# Shaping a minibinder against a flavin reductase

The binder covers a patch of a Bacteroidota flavin reductase where helices, strands and loops meet. This surface mixes charged and polar side chains with aromatic rings. The starting design is a helical minibinder of 85 residues.

Target sequence: MHAIDQVIQKFTYGHYIVTALKPGDELKTREKDYIAAGTVNWLTQLSFEPPMIGVAIGQKSDLNETIDYSQHFTVHLLGPDQKGWIERFSGDSKIEDGRINGVPFEKQDHALILEDTLGYLICKLEKSTNTGDHTLHIGQVIKATLFNEDQAPICTKDQAPKYTQAAAETH

Starting binder sequence: SAAEAKAAFQARRQARIDRLMELTADDPELQARVQEIVQKNEQYEQRPAEIYPDKPDVLADRREKVLERLDDLIDRVKDVLADQQ

The two are predicted to dock like this:
């Protein structure tokens, strides 16, 4: 095992679902919306005032393109019973019948909001920086909702991505 | 070269915009709405060039997305015009 991998595997991360929505343009009928979602663990708070969030998203992902196109992203906090969503949102997203990967969602302006999460942050993109095989998106939180302040978030401390196996579970 | 790729993309993009203006020449309200949509999507080309100056494959992919969206818009405009008969 590579020494870099050995050290980085000791890092702890949260696991989040990030979504992006670009509303379709309208002539006489509304064009279809552009939607992407993905599991993300490379996320951090970067500022208290204004409240800023950074997320690193794989450059080849639809999520990365859709964040750039929409200029917004929404972070979803998972509850302890939602560990299965980490894998469900790790690959390509399937959108069918008002559901993404089988999860119902609501649209609000520039946000796709997954139902039944612990809470969410809607972020307006301020800056994007190429970091190699990922893009760091820095956004300001413009709306936040927490549904149950007493419920603990998901506990997933067991694995961090390997340096040489970057982001298999993330976008 | 990067300059040649940008110039080729810009020519392909402009040809599609010219087509949209031609299709809507007799409907100023539709033409204005189409111009608004084109202007909203222009930033998709400009931002990736600032973020990814040294990644020609990413830039090429984003440019093809721009052209695809313009082709979709042309098809939608044709449908609107056909429904006015």
């Amino acid at each position: 095992m590579h020494a870099i991998d050995q050290v980085i595997q000791k890092f702890t991360y949260g696991h989040y679902i990030v979504t992006a929505l670009k509303p379709g343009d309208e002539l006489k009928t509304r064009e279809k919306d552009y939607i992407a979602a993905g599991t993300v663990n490379w996320l951090t708070q970067l500022s208290f005032e204004p409240p800023m969030i950074g997320v690193a998203i794989g450059q080849k992902s639809d999520l990365n393109e859709t964040i750039d196109y929409s200029q917004h992203f929404t972070v979803h906090l998972l509850g302890p019973d939602q560990k299965g969503w980490i894998e469900r949102f790790s690959g390509d997203s399937k959108i069918e019948d008002g559901r993404i990967n089988g999860v119902p969602f609501e649209k609000q302006d520039h946000a796709l909001i997954l139902e039944d999460t612990l809470g969410y942050l809607i972020c307006k993109l301020e800056k994007s920086t190429n970091t190699g095989d990922h893009t760091l998106h820095i956004g300001q939180v413009i709306k936040a909702t927490l549904f149950n302040e007493d419920q603990a978030p998901i506990c997933t401390k067991d694995q961090a991505p390997k340096y040489t196996q970057a982001a298999a579970e993330t976008h | 070269s990067a300059a040649e790729a940008k110039a080729a993309f810009q020519a392909r993009r402009q040809a599609r915009i010219d087509r949209l203006m031609e299709l809507t020449a007799d409907d100023p309200e539709l033409q204005a709405r189409v111009q608004e949509i084109v202007q909203k999507n222009e930033q998709y080309e400009q931002r990736p060039a600032e973020i990814y100056p040294d990644k020609p494959d990413v830039l090429a992919d984003r440019r093809e997305k721009v052209l695809e969206r313009l082709d979709d818009l042309i098809d939608r405009v044709k449908d609107v015009l056909a429904d006015q008969q």

All structures and effects on binding described here are computed by a model, and none is measured. Each step mutates the template, meaning the best design so far, and is compared with it.

## Step 1: Arg47His + Lys65Val

Problem: What happens with Arg47His in the binder's second helix and Lys65Val in its third?

Solution: Predicted affinity falls sharply, and the template stays. Binder Arg47 hydrogen-bonds to target Gln71, while binder Lys65 lies against target Glu65. Both replacements are shorter and may not reach these partners, but the model cannot place the variant reliably.

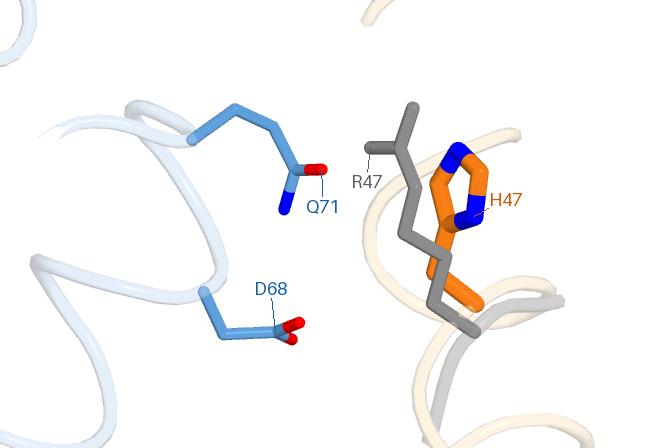
Arg47His overlaid on the template's pose near target Asp68 and Gln71, with the old side chain gray, the new one orange and target residues blue. These views use one predicted model apiece and draw its polar contacts as dashes; the text goes by what most predictions agree on, which may be fewer bonds.

## Step 2: Asn41Gln + Arg47Thr

Problem: How do Asn41Gln + Arg47Thr, both in the second helix, affect the design?

Solution: The pair is expected to hurt binding and is dropped. Binder position 41 only grazes target Tyr69 with either amide. Thr47 loses arginine's hydrogen bond to target Gln71 and finds no lasting partner, which makes it the likelier cause.

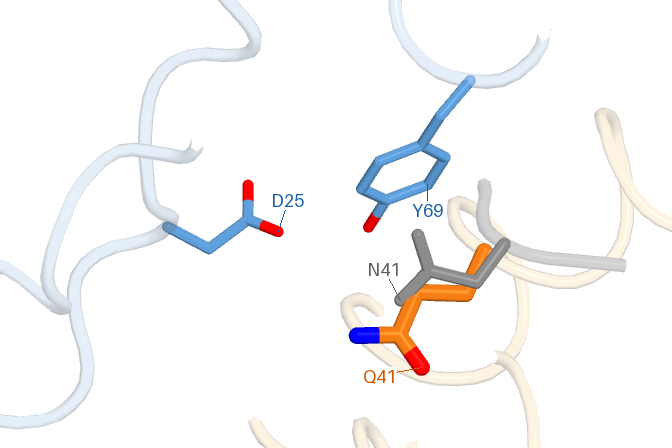
Asn41Gln beside target Asp25 and Tyr69.

## Step 3: Pro48Ala

Problem: What does Pro48Ala do late in the second helix?

Solution: Predicted affinity rises, and this variant becomes the template. Proline only brushes target Asp68, and alanine makes no lasting contact. Nearby, binder Tyr52 gains a hydrogen bond to target Asp68 and binder Asp54 gains one to target Asn130, although binder Lys55 loses its bond to target Gln59. Removing proline's backbone constraint may let the adjoining loop settle better.

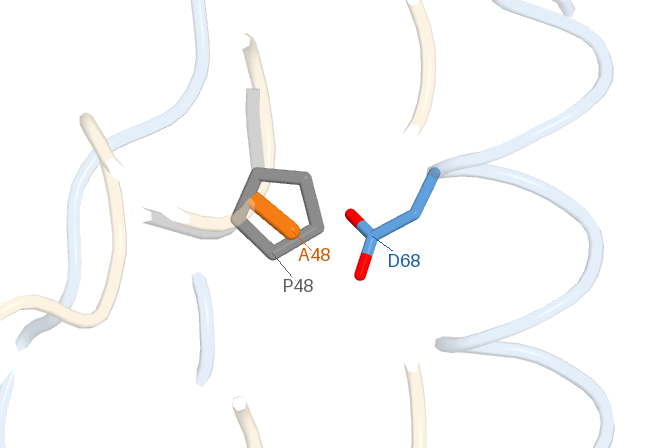
Pro48Ala near target Asp68.

## Step 4: Ile37Thr + Ile51Arg

Problem: Do Ile37Thr + Ile51Arg, polar replacements in the second helix, suit the target?

Solution: Predicted affinity decreases, so both isoleucines stay. Binder Ile37 rests against target Asp25 and Leu27, and Ile51 against target Ser128 and Asn130. Thr37 instead hydrogen-bonds to target Glu31, and Arg51 forms a salt bridge with target Asp68. The binder shifts, however, and its Tyr44 and Arg47 lose their hydrogen bonds to target Glu65 and Gln71. The new polar contacts apparently do not repay that disruption.

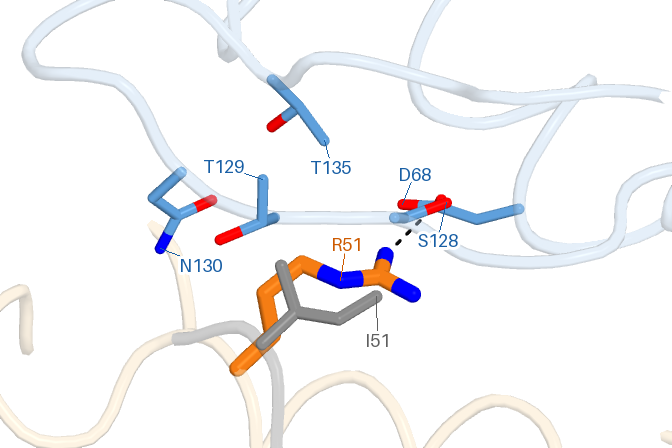
Ile51Arg with target Asp68, Ser128, Asn130 and Thr135.

## Step 5: Lys65Asp

Problem: What follows when Lys65Asp reverses a charge in the third helix?

Solution: This single mutation is predicted to diminish binding greatly and is discarded. Binder Lys65 lies against target Glu65, so aspartate would put a short, negative side chain beside another acid. Lost reach and repulsion are both plausible causes, though the variant has no dependable modelled position.

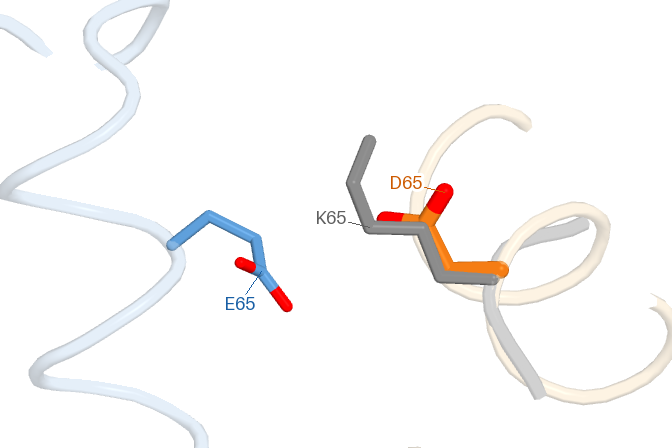
Lys65Asp overlaid on the template's pose beside target Glu65.

## Step 6: Tyr44Leu + Asp54Leu

Problem: How does the binder fare with Tyr44Leu in the second helix and Asp54Leu in the following loop?

Solution: Predicted affinity falls steeply, and neither is kept. Binder Tyr44 hydrogen-bonds to target Glu65 and leans on target Asp68 and Tyr69, while binder Asp54 hydrogen-bonds to target Asn130. Leucine side chains can make neither bond. The variant's placement is uncertain, and the two effects cannot be separated.

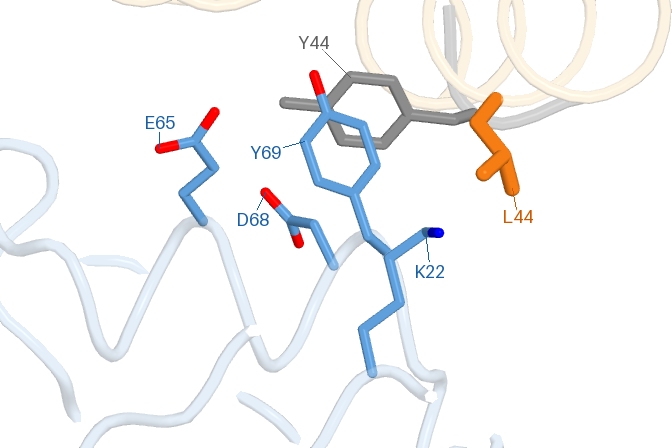
Tyr44Leu among target Lys22, Glu65, Asp68 and Tyr69.

## Step 7: Arg47Val + Tyr52Asn

Problem: What comes of Arg47Val in the second helix with Tyr52Asn in the loop?

Solution: A large decrease in predicted affinity leaves the template unchanged. Binder Arg47 bonds to target Gln71 and the backbone of target Asp68 and Tyr69. Binder Tyr52 hydrogen-bonds to target Asn64, Asp68 and Thr135. Valine's side chain cannot hydrogen-bond and asparagine lacks tyrosine's reach, which may explain why no convincing complex emerges.

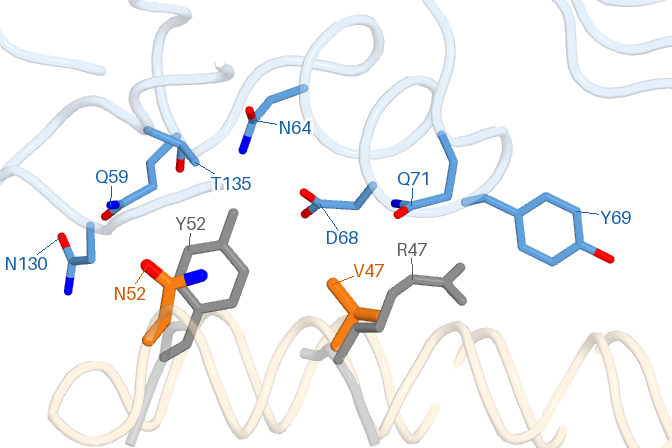
Arg47Val + Tyr52Asn overlaid on the template's pose, with target Asn64, Asp68, Gln71 and Thr135.

## Step 8: Lys65Tyr + Arg69Ile

Problem: What is the effect of Lys65Tyr + Arg69Ile in the third helix?

Solution: These mutations are expected to hurt badly and are set aside. Binder Arg69 lies against target Tyr69, close to the like charge of target Lys22. Isoleucine would remove that repulsion, but the pair also strips positive charge from around target Glu65, which binder Lys65 touches. With no reliable placement, this explanation is tentative.

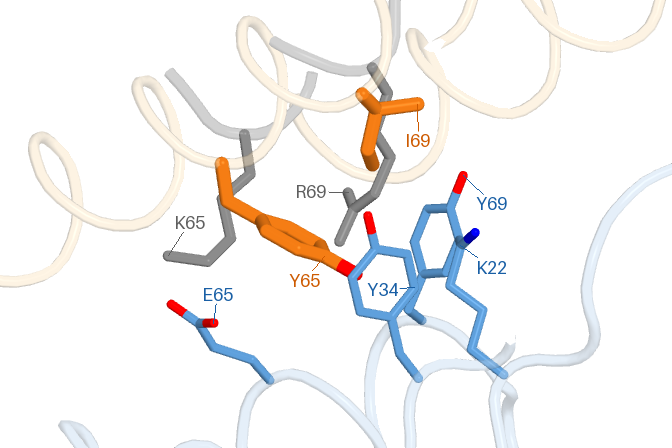
Lys65Tyr + Arg69Ile with target Lys22, Tyr34, Glu65 and Tyr69.

## Step 9: Arg47His

Problem: What does Arg47His do on its own?

Solution: Predicted affinity falls, so arginine remains. Histidine only skims target Gln71, losing arginine's hydrogen bonds to that residue and to the target backbone. Length seems to matter here. The milder loss than in step 1 suggests that Lys65Val contributed there, although the templates differ.

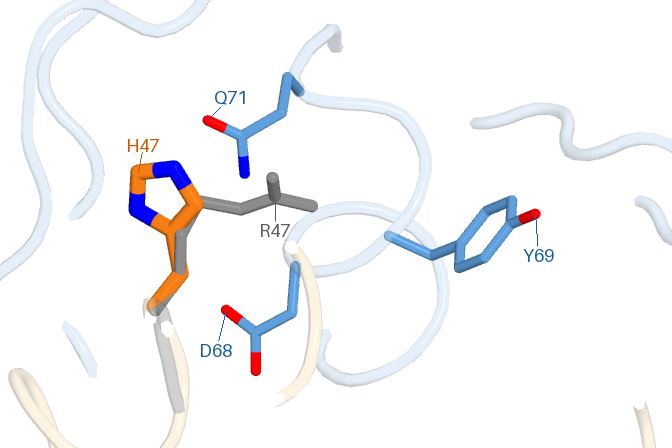
Arg47His with target Asp68, Tyr69 and Gln71.

## Step 10: Tyr44Arg + Asp57Glu

Problem: How does Tyr44Arg in the second helix combine with Asp57Glu in the third?

Solution: Predicted affinity decreases greatly, and the pair is rejected. Binder Arg44 replaces tyrosine's hydrogen bond to target Glu65 with a salt bridge, but no longer rests against target Asp68. Binder Glu57 loses aspartate's salt bridge with target Lys60, and binder Arg47 lets go of target Gln71. Either mutation could be responsible.

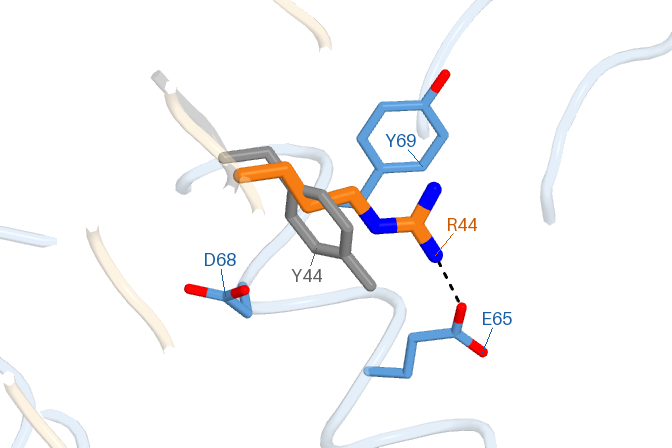
Tyr44Arg with target Glu65, Asp68 and Tyr69.

## Step 11: Glu42Ile + Arg69Lys

Problem: What results from Glu42Ile in the second helix and Arg69Lys in the third?

Solution: The combination is predicted to diminish binding and goes no further. Binder position 42 has no lasting target contact either way. Binder Lys69 stays against target Tyr69, adding hydrogen bonds to it and target Tyr34 and a salt bridge with target Glu31. Meanwhile, binder Tyr44 loses its bond to target Glu65, and binder Lys40 and Asp61 approach like charges on the target. These costs may outweigh the gains.

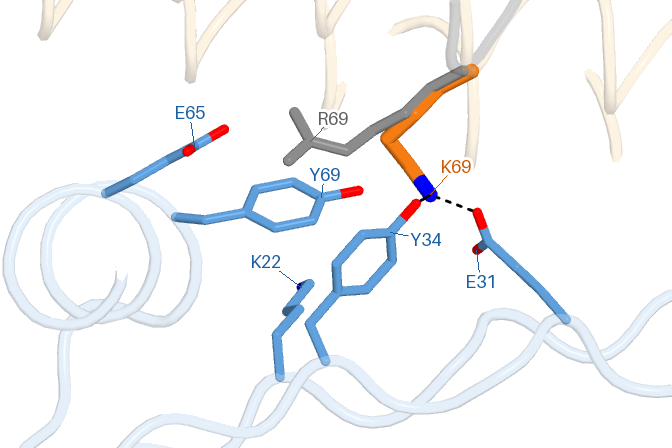
Arg69Lys with target Lys22, Glu31, Tyr34 and Tyr69.

## Step 12: Leu30Ser + Lys55Phe

Problem: Where do Leu30Ser in the second helix and Lys55Phe in the loop lead?

Solution: Predicted affinity falls a long way, and the template stands. Binder position 30 only brushes target Leu27 before and after. Phe55 keeps lysine's contact with target Asn130 but trades a hydrogen bond to the backbone of target Gly132 for simple packing. Binder Arg47 also loses its bond to target Gln71. The ring may fit poorly, or serine may weaken the helix.

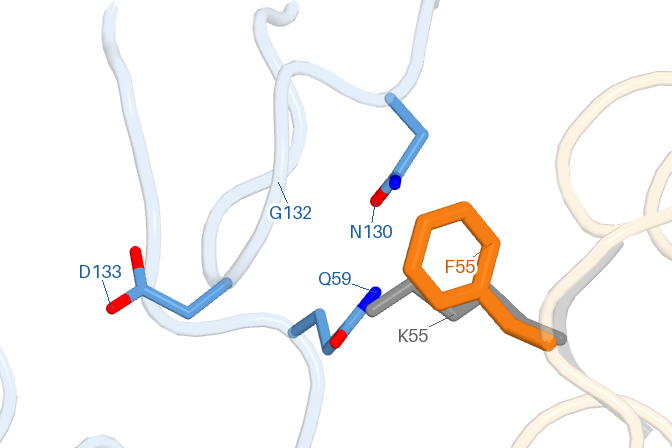
Lys55Phe with target Gln59, Asn130, Gly132 and Asp133.

## Step 13: Arg62Tyr + Arg69Gln

Problem: What happens when Arg62Tyr + Arg69Gln make the third helix less positive?

Solution: The pair is expected to hurt greatly, so both arginines stay. Binder Tyr62 offers target Asp68 a hydrogen bond in place of a salt bridge. Binder Gln69 hydrogen-bonds to target Tyr69 and avoids the repulsion from target Lys22, but binder Arg47 loses its bonds to target Asp68 and Gln71. The acidic patch probably prefers charged partners.

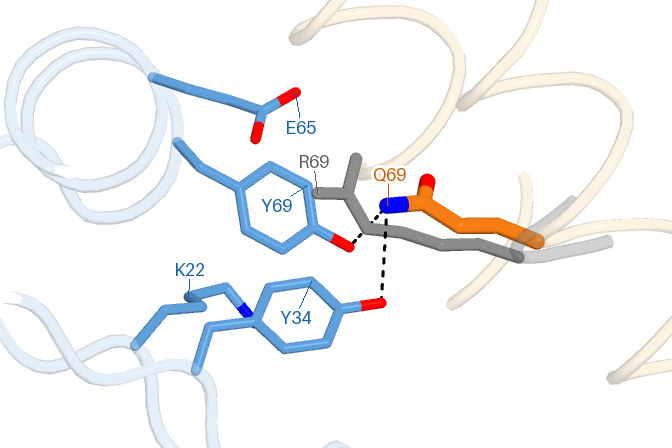
Arg69Gln with target Lys22, Tyr34, Glu65 and Tyr69.

## Step 14: Lys55Thr + Val58Ile

Problem: What do Lys55Thr in the loop and Val58Ile in the third helix change?

Solution: Predicted affinity increases, and both enter the template. Binder Val58 only grazes target Gln59, whereas the larger isoleucine nestles against it and target Lys60, a plausible source of the gain. Thr55 gives up lysine's bond to the backbone of target Gly132, so losing that bond is unlikely to explain step 12 by itself. Neither mutation is tested alone.

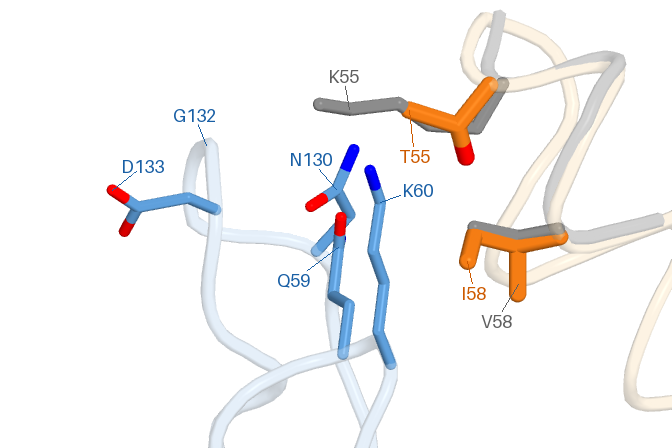
Lys55Thr + Val58Ile with target Gln59, Lys60, Asn130 and Gly132.

## Step 15: Ile51Tyr + Arg62Tyr

Problem: How do Ile51Tyr in the second helix and Arg62Tyr in the third perform together?

Solution: They are predicted to diminish binding severely and are not retained. Binder Ile51 sits against target Ser128 and Thr129, where a ring may be too bulky. Tyr62 again removes the charge that pairs with target Asp68. The model finds no trustworthy arrangement, so both reasons are conjecture.

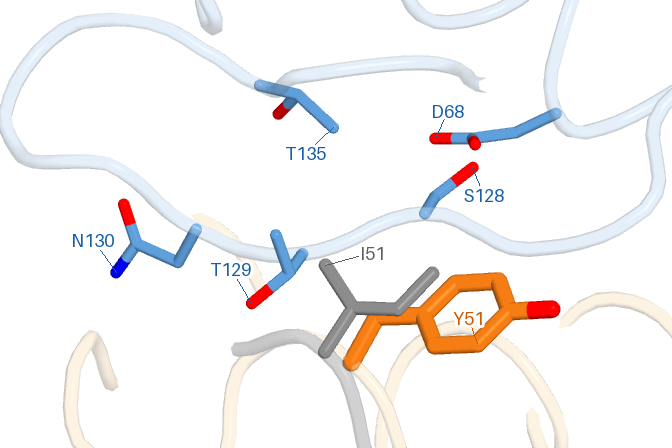
Ile51Tyr with target Asp68, Ser128, Thr129 and Asn130.

## Step 16: Lys40Phe + Arg76Asn

Problem: What is the outcome of Lys40Phe in the second helix with Arg76Asn in the third?

Solution: The pair is predicted to boost binding and is carried forward. Binder Phe40 gives up lysine's salt bridge with target Glu26, keeps contact with target Tyr69 and adds packing against target Lys22. Binder Arg76 sits near the like charge of target Arg30, whereas neutral Asn76 hydrogen-bonds to that residue's backbone. Binder Asn41 also gains a bond to target Tyr69. Better packing and less repulsion may both contribute.

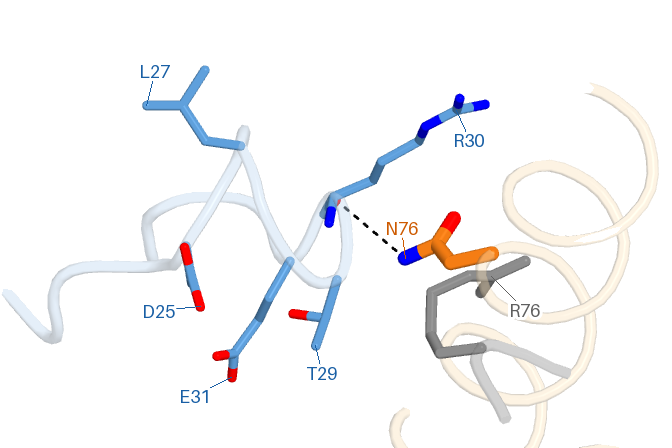
Arg76Asn with target Asp25, Leu27, Thr29, Arg30 and Glu31.

## The resulting design

The best design carries Lys40Phe + Pro48Ala + Lys55Thr + Val58Ile + Arg76Asn. Its predicted affinity is far above that of the starting design, and its interface is modelled with confidence.

Final binder sequence: SAAEAKAAFQARRQARIDRLMELTADDPELQARVQEIVQFNEQYEQRAAEIYPDTPDILADRREKVLERLDDLIDNVKDVLADQQ

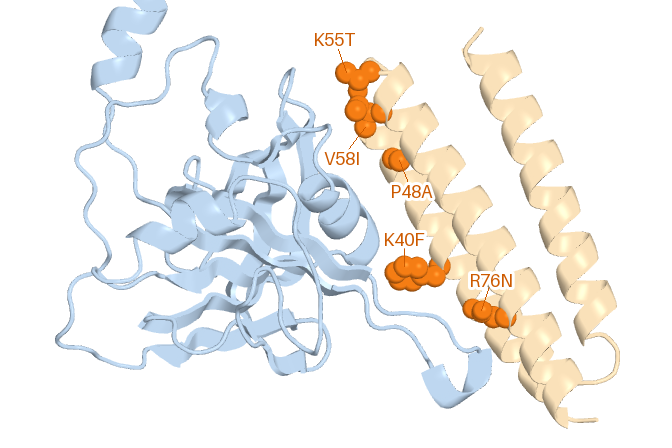
The whole final complex, with the target pale blue, the binder pale orange and side chains that differ from the start as orange spheres.

## What this target wants from a binder

The predictions favor long, positive side chains at binder positions 62, 65 and 69, facing target Glu65 and Asp68, and arginine at 47 to reach target Gln71. They favor tyrosines at binder positions 44 and 52, which combine packing with hydrogen bonds around the same acidic patch. Only positions 47 and 65 among these are tested singly.

Around this core, the model prefers a flexible enough backbone with alanine at binder position 48, and isoleucine at 37 and 51. Paired mutations also support Phe40 against target Lys22 and Tyr69, a small Thr55 with Ile58 near target Gln59, and neutral Asn76 beside target Arg30.

The predictions argue against an acid at binder position 65, shorter residues at 47 and, less certainly, aromatic rings at 51, 55 or 62. They also caution against new salt bridges that come at the cost of the hydrogen bonds made by binder Tyr44 and Arg47.